# Nanobody swaps against retinaldehyde-binding protein 1: worked problems

Target, retinaldehyde-binding protein 1 from *Orchesella cincta*: MQERDGIAEIRSLLNAFPTEPIDVIGQLKKYGVVGMLKARDKLGRRILFLNAEKWDPDEISSEQMTIMGLYLLERGLRDDDMMTNGIVFIHSCSGMGLKHAKLYTLHKTLRIINICWYSYPLKVKGIYYVNVPIYLVYLYKLVKPFLTSKFKERLKLSTKDNTFETLHENLSPDLLPKCVGGILEDEEAFDWEFLETKL

Starting nanobody, numbered sequentially along the chain: QVKLEESGGGLVQAGRSLRLSCAASEHTSRFYVVGWFRQAPGKERESVAVIFGEGGSISYADSVKGRFTISRDNAKKTLYLQMNSLKPEDTAVYYCAALSYSESADISWGQGTQVTVSS

Predicted structure:
């Protein structure tokens, strides 16, 4: 009963860039904008982390961000632990401005939800947005009618600057990067070996 | 702007069936997302059944799974909601809504059709 349109769309997007000598792993490591954390949540789930402060839309297009994120999800399909336990997503919104706002359209947002929530076989067990700007609050209001109750229960939006209480109830600051109130430098927080581990 | 018009609502006894129709001004394949929503008195509007994209990932609210079926007929520009085994809790105003691929940030909503399920 699994719907697969989002998966076919993912594969089509990846195929649109199959012969490009783009080093997706190199781009992930170079920019450090999205990756897997070494840390796990209290239930042992892997954590996909997006740091928008490191996302310059003039250097990293919306399409490049999509490809990098999809690569991580595709690797997750071959990870038994992630397939069994699901994943947690953290989106740190610090530093987002008008250039980013143009990329968070209603169409793109619903497309990502369709792919990641409705179509992909990985279970998303927690979704944390922190330092959320007001325009993403308005976008949420537009999207909300299309969301299931379970999605809404798992989504936590924190709009007050540098307030991480909800996030820290589930993930220790000792295991998190500084941008979300943790103590780790990115080199300590991110699991770049995830990209190279045989699965 | 896409125009949407619901029909097929009414008063129905619990356990019976009803079929809602939503006529659209464009082929439903032109919509990135299209679906049925409902709002009971004093409650927020909620999704009932939604089709995403041309290939049609379909999502149902847990409360209607197995009882309701969404479908579309692109040639007739019509979206349907078949509602079986109706319960009093299904009483609400039912809306269709769509977001086209080529559009602004706005979602198009129909005017709504009342469904009342009596005990």
């Amino acid at each position: 009963m699994q719907e697969r349109d989002g998966i076919a769309e993912i594969r089509s997007l990846l195929n649109a860039f199959p012969t490009e000598p783009i080093d997706v792993i190199g781009q992930l490591k170079k920019y450090g904008v999205v990756g897997m954390l070494k840390a796990r949540d209290k239930l042992g789930r892997r954590i996909l982390f997006l740091n928008a402060e490191k996302w310059d839309p003039d250097e990293i297009s919306s399409e490049q961000m999509t490809i990098m994120g999809l690569y991580l999800l595709e690797r997750g399909l071959r990870d038994d632990d992630m397939m069994t336990n699901g994943i947690v997503f953290i989106h740190s919104c610090s530093g987002m401005g008008l250039k980013h706002a143009k990329l968070y359209t209603l169409h793109k947002t619903l497309r990502i939800i369709n792919i990641c929530w409705y179509s992909y076989p990985l279970k998303v067990k927690g979704i944390y947005y922190v330092n959320v700007p007001i325009y993403l609050v308005y976008l949420y209001k537009l999207v909300k009618p299309f969301l299931t109750s379970k999605f809404k229960e798992r989504l936590k939006l924190s709009t007050k600057d540098n307030t991480f209480e909800t996030l820290h109830e589930n993930l220790s600051p000792d295991l998190l990067p500084k941008c979300v109130g943790g103590i780790l430098e990115d080199e300590e927080a991110f699991d770049w070996e995830f990209l190279e581990t045989k699965l | 702007q896409v125009k949407l018009e619901e029909s097929g609502g009414g008063l129905v006894q619990a356990g019976r069936s009803l079929r809602l129709s939503c006529a659209a001004s464009e082929h439903t394949s032109r919509f990135y997302v299209v679906g049925w929503f409902r709002q009971a008195p004093g409650k927020e509007r909620e999704s009932v059944a939604v089709i995403f994209g041309e290939g049609g990932s379909i999502s149902y609210a847990d409360s209607v799974k197995g009882r309701f079926t969404i479908s579309r007929d692109n040639a007739k520009k019509t979206l349907y909601l078949q509602m079986n085994s109706l319960k009093p809790e299904d009483t609400a105003v039912y809306y269709c809504a769509a977001l086209s691929y080529s559009e602004s940030a706005d979602i198009s909503w129909g005017q709504g059709t009342q469904v009342t399920v009596s005990s």

All structures and binding outcomes below are computed by models; none has been measured.

## Isoleucine 107 to leucine

**Problem.** The baseline, meaning the best design so far, is the starting nanobody. Position 107 lies in its third CDR loop. Will the target be bound less tightly after isoleucine 107 to leucine?

**Solution.** Yes, less tightly, by a plain margin in the prediction. In the baseline, the binder's Ile107 rests against the target's Leu106 and Phe146. The model cannot place Leu107 reliably, so its new contacts are unknown. The two side chains are equally greasy and equal in size but differ in branching, so shape probably matters here. The baseline keeps Ile107.

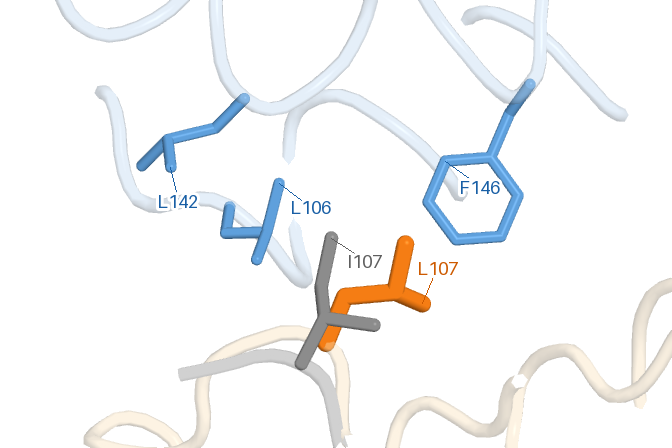
Close-up of isoleucine 107 to leucine laid onto the earlier design's pose, with the old side chain in gray, the new one in orange and the target's Leu106, Leu142 and Phe146 in blue. Only one of the repeated predictions is pictured each time, with dashes for its possible hydrogen bonds; the text follows the consensus of the predictions, so the two can differ.

## Serine 59 to arginine

**Problem.** Position 59 is in the binder's second CDR loop. If serine 59 to arginine were the only difference from the baseline, would predicted binding remain the same?

**Solution.** No, it would increase, by a plain margin. Both Ser59 and Arg59 lie against the target's Tyr118, but the modelled pose shifts around them. The binder's Glu54 gains a salt bridge with the target's Arg111, while its Glu44 loses one with Lys144 and its Ser57 loses a hydrogen bond to Ser119. Arginine's longer side chain may offer Tyr118 more surface. Arg59 joins the baseline.

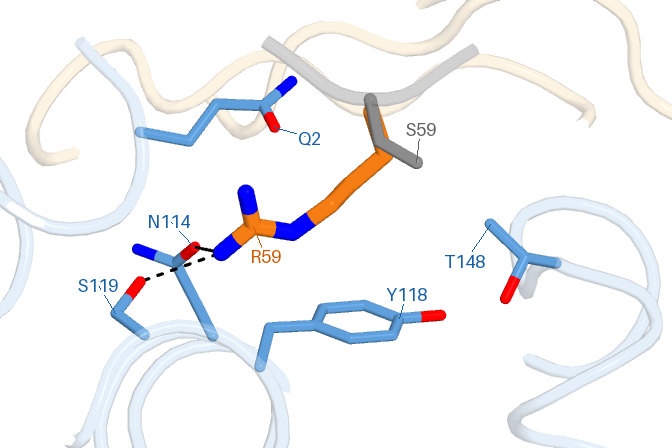
Close-up of serine 59 to arginine, with the target's Gln2, Asn114, Tyr118, Ser119 and Thr148.

## Valine 33 to alanine, arginine 59 to glycine, leucine 99 to methionine, isoleucine 107 to leucine

**Problem.** This variant makes four swaps across the binder's three CDR loops. True or false: together they would cost the binder some of its predicted binding to the target.

**Solution.** True, binding is lost, and by a large margin. In the baseline, Val33 touches the target's Leu110 and Phe146, Arg59 touches Tyr118, Leu99 touches Phe146, and Ile107 touches Pro145 and Phe146. None of the four replacements can be placed with confidence. Two of them, alanine and glycine, are much smaller than what they replace, which probably leaves less surface in contact, but the loss cannot be pinned on any one swap. The baseline is unchanged.

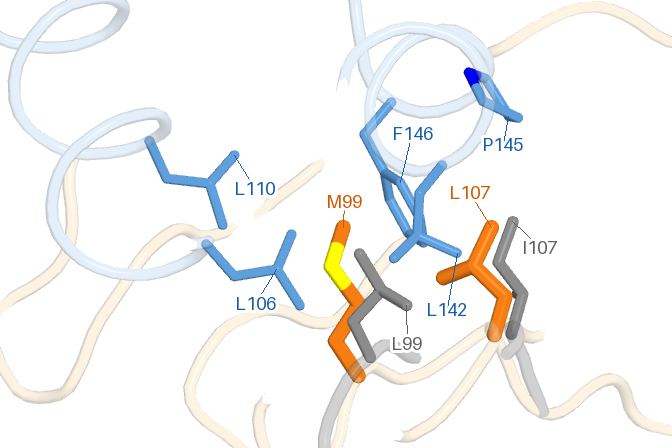
Close-up of leucine 99 to methionine and isoleucine 107 to leucine laid onto the earlier design's pose, with the target's Leu106, Leu110, Leu142, Pro145 and Phe146.

## Glycine 55 to serine

**Problem.** Position 55 sits in the second CDR loop, next to Glu54. Answer with up, down, or flat: how does the glycine 55 to serine variant affect predicted binding?

**Solution.** Down, and by a large margin. Neither Gly55 nor Ser55 holds a steady contact with the target. What disappears is next door: the salt bridge between the binder's Glu54 and the target's Arg111. Serine's added side chain may disturb its neighbor, and losing a pairing of opposite charges would fit the drop. Gly55 stays.

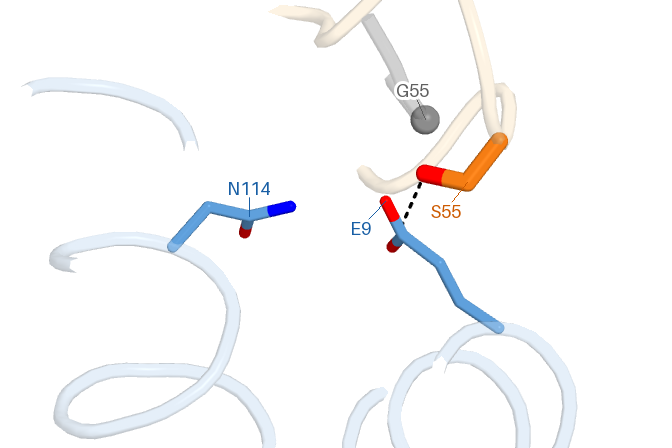
Close-up of glycine 55 to serine, with the target's Glu9 and Asn114.

## Isoleucine 107 to valine

**Problem.** Here is the third CDR loop's position 107 again, with a different replacement. Will the target be bound less tightly after isoleucine 107 to valine?

**Solution.** Yes, less tightly, and the predicted loss is large. The baseline's Ile107 lies against the target's Pro145 and Phe146, whereas Val107 has no reliable modelled position. Valine keeps the branching that leucine lacks but is smaller, so isoleucine's size and shape may both count. Ile107 stays.

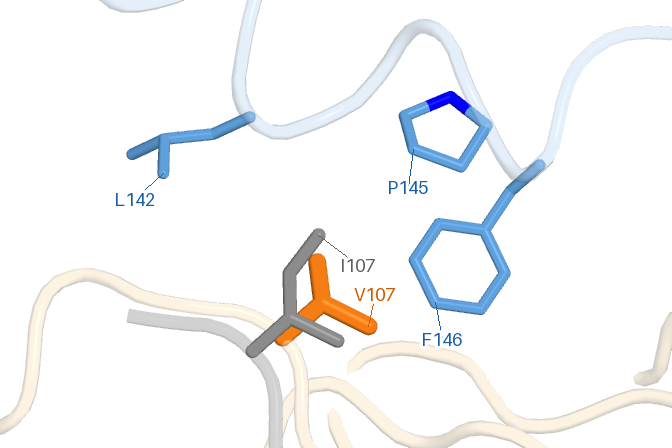
Close-up of isoleucine 107 to valine, with the target's Leu142, Pro145 and Phe146.

## Tyrosine 32 to phenylalanine

**Problem.** Position 32 is in the first CDR loop, and this swap removes only a hydroxyl group. If tyrosine 32 to phenylalanine were the only difference from the baseline, would predicted binding remain the same?

**Solution.** No, it would increase, by a large margin. Tyr32 lies against the target's Leu106, His107 and Leu110; Phe32 lies against His107 and Arg111 in a shifted pose. Elsewhere, the binder's Glu44 forms a salt bridge with Lys144, Ser47 pairs backbone to backbone with Pro145, and Leu99 reaches His107. In exchange, Leu99 leaves Phe146 and Ile107 leaves Pro145. Tyr32 made no hydrogen bond in the baseline, so shedding its polar group may cost little and ease the new fit. Phe32 joins Arg59 in the baseline.

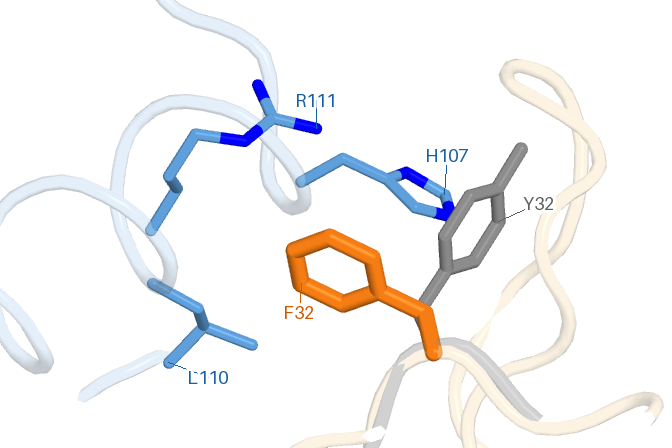
Close-up of tyrosine 32 to phenylalanine, the old binder laid onto the new pose, with the target's His107, Leu110 and Arg111.

## Tyrosine 101 to valine

**Problem.** Position 101 is in the third CDR loop. True or false: tyrosine 101 to valine would cost the binder some of its predicted binding to the target.

**Solution.** False; binding is retained at about the same level. Tyr101 only grazes the target's His107, and so does Val101. With so little contact at stake, giving up a large aromatic ring probably matters little. The baseline keeps Tyr101.

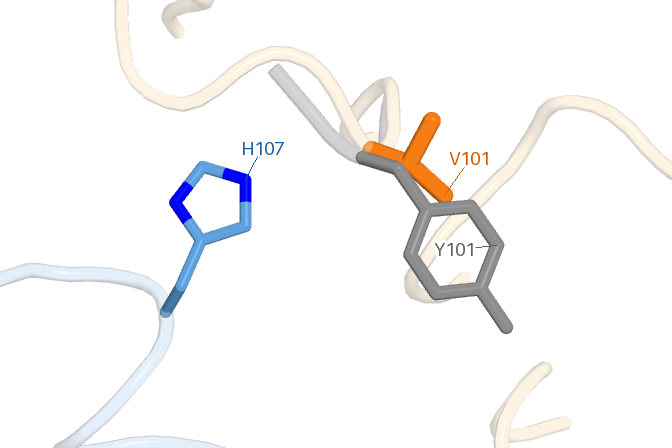
Close-up of tyrosine 101 to valine, with the target's His107.

## Glutamate 54 to glycine, glycine 55 to asparagine, serine 57 to asparagine, serine 102 to arginine

**Problem.** Three of these swaps fall in the second CDR loop and one in the third. Answer with up, down, or flat: how does the combined variant affect predicted binding?

**Solution.** Down, by a large margin. Gly54 cannot make the salt bridge that Glu54 forms with the target's Arg111. Asn55 gains a hydrogen bond to Asn114, and position 57 trades a hydrogen bond to Glu9 for one to Ser119. At position 102, the binder's backbone hydrogen bond to His107 is lost. The missing charge pair is a plausible contributor, but four swaps came together and none can be singled out. The baseline stands.

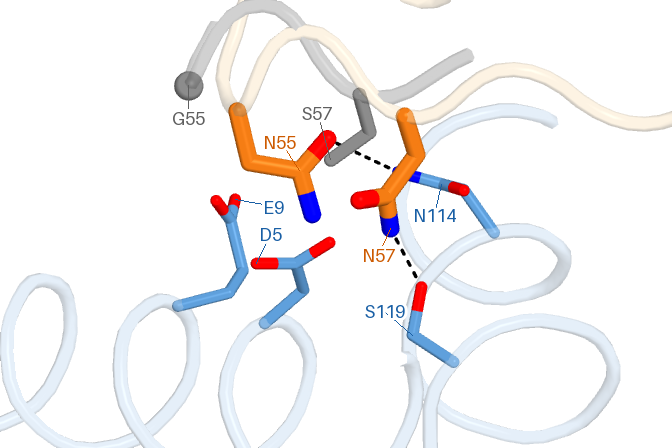
Close-up of glycine 55 to asparagine and serine 57 to asparagine, with the target's Asp5, Glu9, Asn114 and Ser119.

## Tyrosine 101 to phenylalanine

**Problem.** At position 101 in the third CDR loop, this swap keeps the ring and drops the hydroxyl. Will the target be bound less tightly after tyrosine 101 to phenylalanine?

**Solution.** No, about equally tightly, as far as the model can tell. Phe101 brushes the target's His107 just as lightly as Tyr101 does. The hydroxyl has no recorded partner on the target, so its absence would be expected to matter little. Tyr101 stays.

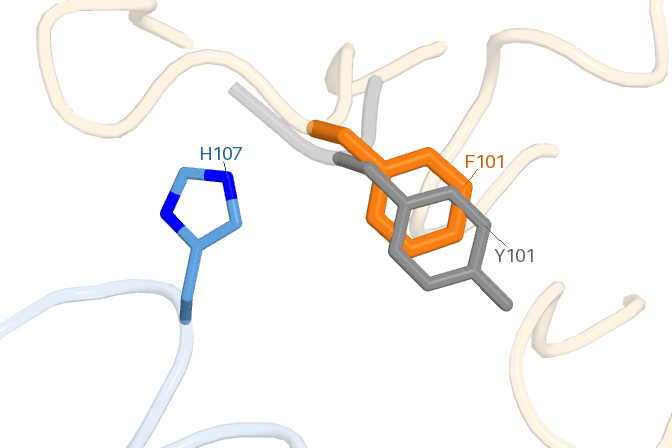
Close-up of tyrosine 101 to phenylalanine, with the target's His107.

## Phenylalanine 32 to tryptophan

**Problem.** This swap puts a bulkier aromatic side chain at position 32 in the first CDR loop. If phenylalanine 32 to tryptophan were the only difference from the baseline, would predicted binding remain the same?

**Solution.** No, it would decrease, by a large margin. Trp32 still lies against the target's His107 and Arg111, as Phe32 does. The losses are in the second CDR loop: the binder's Phe52 leaves Leu110, and Glu54 loses its salt bridge with Arg111. Tryptophan's extra bulk may crowd these neighbors. Phe32 stays.

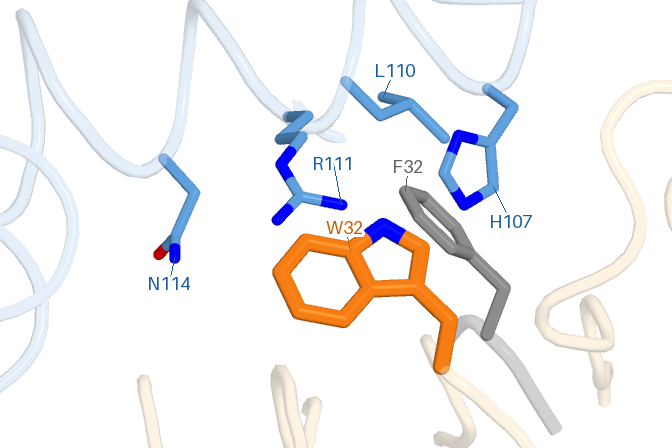
Close-up of phenylalanine 32 to tryptophan, with the target's His107, Leu110, Arg111 and Asn114.

## Glutamate 54 to phenylalanine

**Problem.** Position 54, in the second CDR loop, exchanges a negative charge for a greasy ring. True or false: glutamate 54 to phenylalanine would cost the binder some of its predicted binding to the target.

**Solution.** True, binding is lost, by a large margin. Glu54 forms a salt bridge with the target's Arg111. Phe54 cannot be placed reliably, but it carries no charge and so cannot replace that bridge, which likely explains at least part of the loss. Glu54 stays.

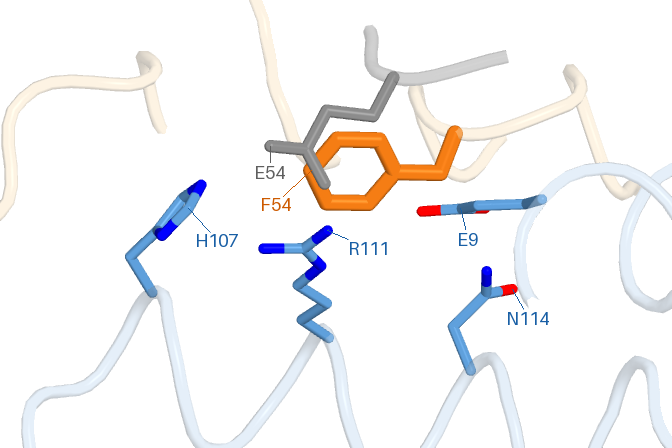
Close-up of glutamate 54 to phenylalanine, with the target's Glu9, His107, Arg111 and Asn114.

## Valine 33 to methionine

**Problem.** Position 33 lies in the first CDR loop, and the replacement is longer but still greasy. Answer with up, down, or flat: how does the valine 33 to methionine variant affect predicted binding?

**Solution.** Down, by a plain margin. Val33 and Met33 both rest against the target's Phe146, and no other contact is recorded as changing, so the contacts do not explain the drop. Methionine's greater length may simply suit the space less well. Val33 stays.

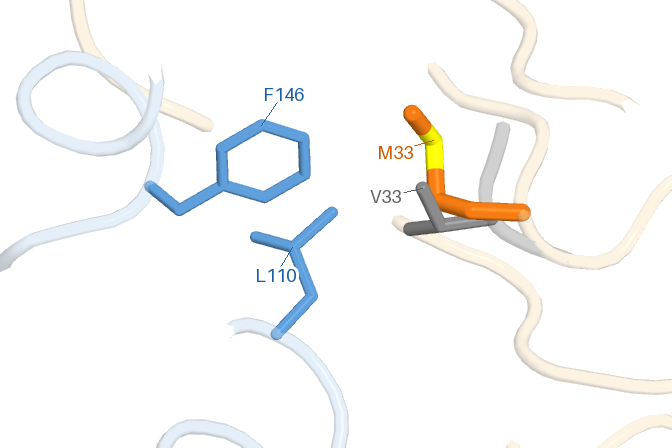
Close-up of valine 33 to methionine, with the target's Leu110 and Phe146.

## Tyrosine 101 to tryptophan

**Problem.** Position 101 in the third CDR loop now receives a larger aromatic side chain. Will the target be bound less tightly after tyrosine 101 to tryptophan?

**Solution.** No, about equally tightly, by the model's estimate. Trp101, like Tyr101, makes only slight contact with the target's His107. The added size brings no new recorded contact, which fits the flat result. Tyr101 stays.

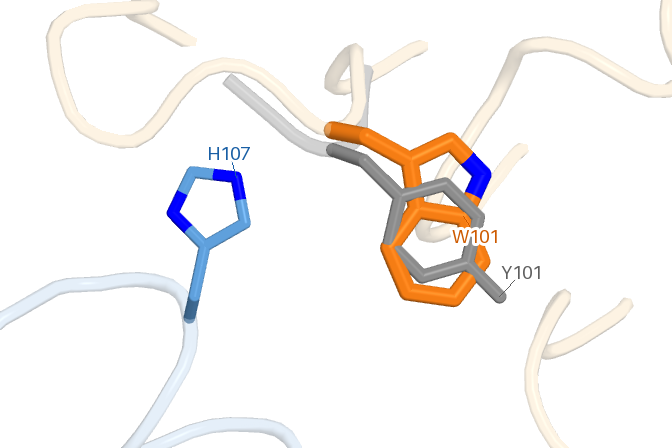
Close-up of tyrosine 101 to tryptophan, with the target's His107.

## Leucine 99 to phenylalanine

**Problem.** Position 99 is in the third CDR loop. If leucine 99 to phenylalanine were the only difference from the baseline, would predicted binding remain the same?

**Solution.** No, it would decrease, by a large margin. Leu99 lies against the target's Leu106 and His107, while Phe99 has no dependable modelled position. Both side chains are greasy, so the ring's larger size may be the difficulty. Leu99 stays.

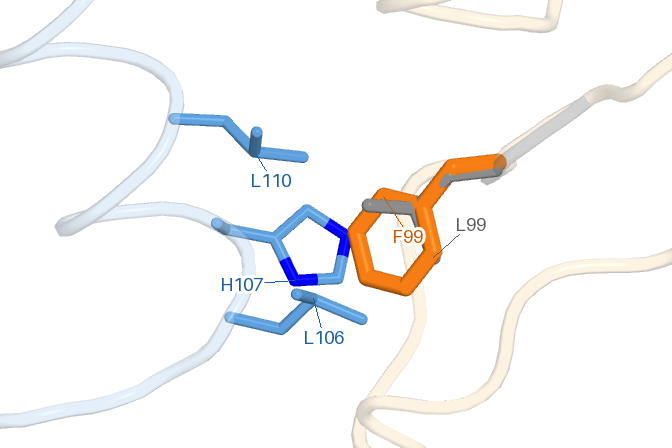
Close-up of leucine 99 to phenylalanine laid onto the earlier design's pose, with the target's Leu106, His107 and Leu110.

## Phenylalanine 32 to tyrosine, phenylalanine 52 to aspartate, leucine 99 to glutamate, serine 102 to arginine

**Problem.** These four swaps span all three CDR loops, and each brings in a more polar or charged side chain. True or false: together they would cost the binder some of its predicted binding to the target.

**Solution.** True, binding is lost, by a large margin, and the modelled pose is different. Tyr32 keeps His107 but not Arg111. Asp52 gives up Leu110 and Asn114 for a hydrogen bond to His107. Glu99 touches Thr105 and Leu106, and its side chain hydrogen-bonds to the backbone of Leu106 and His107. The backbone hydrogen bond from position 102 to His107 is gone. Placing charge where greasy side chains sat is a likely problem, though the swaps cannot be separated. The baseline is unchanged.

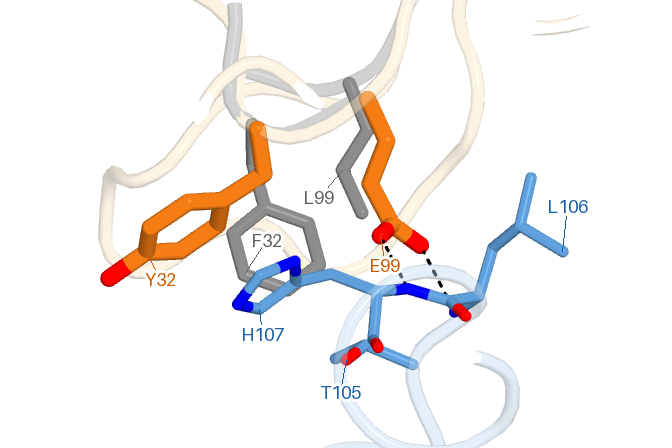
Close-up of leucine 99 to glutamate and phenylalanine 32 to tyrosine, the old binder laid onto the new pose, with the target's Thr105, Leu106 and His107.

## Leucine 99 to serine

**Problem.** Position 99 in the third CDR loop now receives a small polar side chain. Answer with up, down, or flat: how does the leucine 99 to serine variant affect predicted binding?

**Solution.** Down, by a large margin. Leu99's contacts with the target's Leu106 and His107 have no reliable counterpart, because Ser99 cannot be placed with confidence. Serine is smaller and more polar, so it probably covers less of this greasy patch. Leu99 stays.

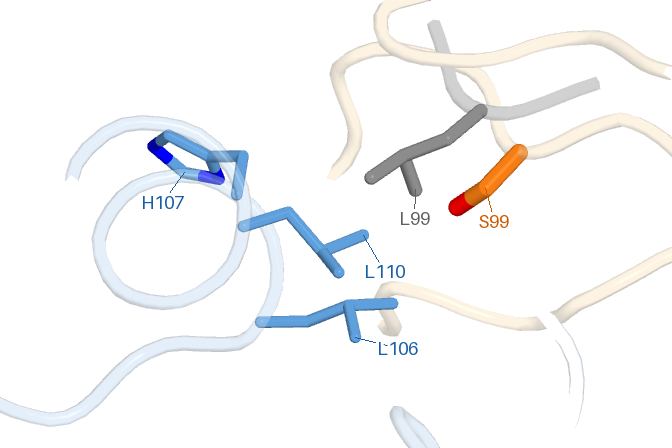
Close-up of leucine 99 to serine, with the target's Leu106, His107 and Leu110.

## Phenylalanine 52 to histidine

**Problem.** Position 52, in the second CDR loop, trades one ring for a more polar one. Will the target be bound less tightly after phenylalanine 52 to histidine?

**Solution.** Yes, less tightly, by a plain margin in the prediction. Phe52 lies against the target's Leu110 and Asn114; His52 keeps only Asn114. A more polar ring is likely a poorer partner for greasy Leu110. Phe52 stays.

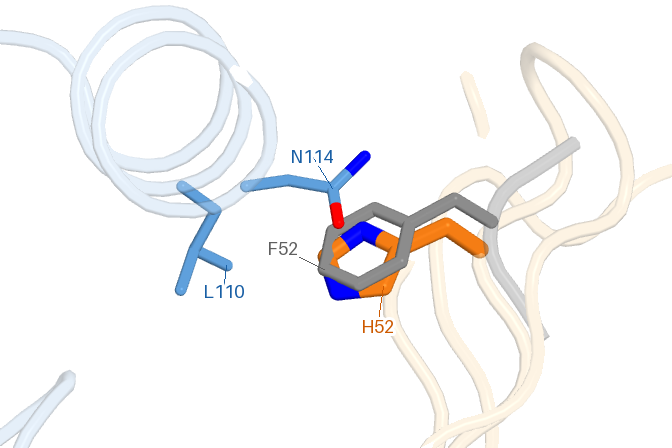
Close-up of phenylalanine 52 to histidine, with the target's Leu110 and Asn114.

## Valine 50 to isoleucine, glycine 55 to asparagine, serine 104 to glycine, alanine 105 to serine

**Problem.** Two of these swaps are in the second CDR loop and two in the third. If they were the only differences from the baseline, would predicted binding remain the same?

**Solution.** No, it would increase, by a plain margin. Ile50 lies against the target's Phe146, as Val50 did. Asn55 rests against Leu13, where Gly55 only grazed Glu9. Position 104 has no steady contact before or after, and position 105 makes only slight ones. Phe52 loses Leu110, and Ser102 loses its backbone hydrogen bond to His107, so neither contact appears indispensable. Asn55's larger side chain may help by adding contact, but no single swap can take the credit. All four join the baseline.

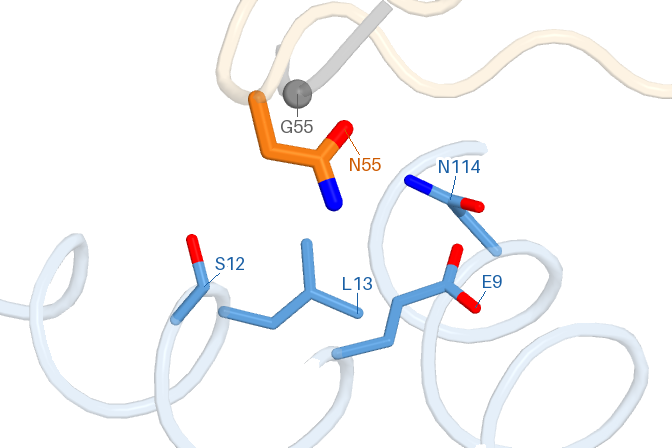
Close-up of glycine 55 to asparagine, with the target's Glu9, Ser12, Leu13 and Asn114.

## The best design

The overall best is this last variant, which combines Phe32, Ile50, Asn55, Arg59, Gly104 and Ser105. It is predicted to bind far better than the starting nanobody.

Final nanobody: QVKLEESGGGLVQAGRSLRLSCAASEHTSRFFVVGWFRQAPGKERESVAIIFGENGSIRYADSVKGRFTISRDNAKKTLYLQMNSLKPEDTAVYYCAALSYSEGSDISWGQGTQVTVSS

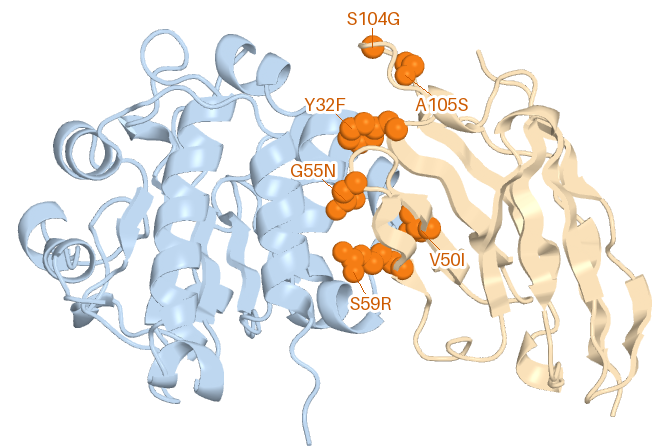
The whole final complex, with the target in pale blue, the binder in pale orange and the side chains that differ from the start as orange spheres.

## What this target wants from a binder

The predictions favor a greasy core with charge placed around it. At position 107, isoleucine outranks both leucine and valine near the target's Leu106 and Phe146. At 99, leucine is favored against Leu106 and His107; phenylalanine and serine both fall far behind. Valine at 33 does better than methionine beside Phe146. At 32, phenylalanine is preferred over tyrosine and tryptophan, which suggests an aromatic ring without a hydroxyl or extra bulk. Phenylalanine at 52 beats histidine, even though its contact with Leu110 can be lost in a better-ranked design.

Charge appears to help where it finds a partner. Glu54 pairs with the target's Arg111, and replacing it with phenylalanine is costly. Arg59 improves on serine and, in the final model, forms a salt bridge with Glu9. Glu44 pairs with Lys144, though no swap tests it.

Position 55 needs caution: serine hurts on its own, while asparagine appears in both a losing and a winning combination. Position 101 tolerates valine, phenylalanine and tryptophan alike, so it offers little leverage. What the predictions advise against is resizing the greasy contacts at 33, 99 and 107, making 99 polar, or removing the charge at 54.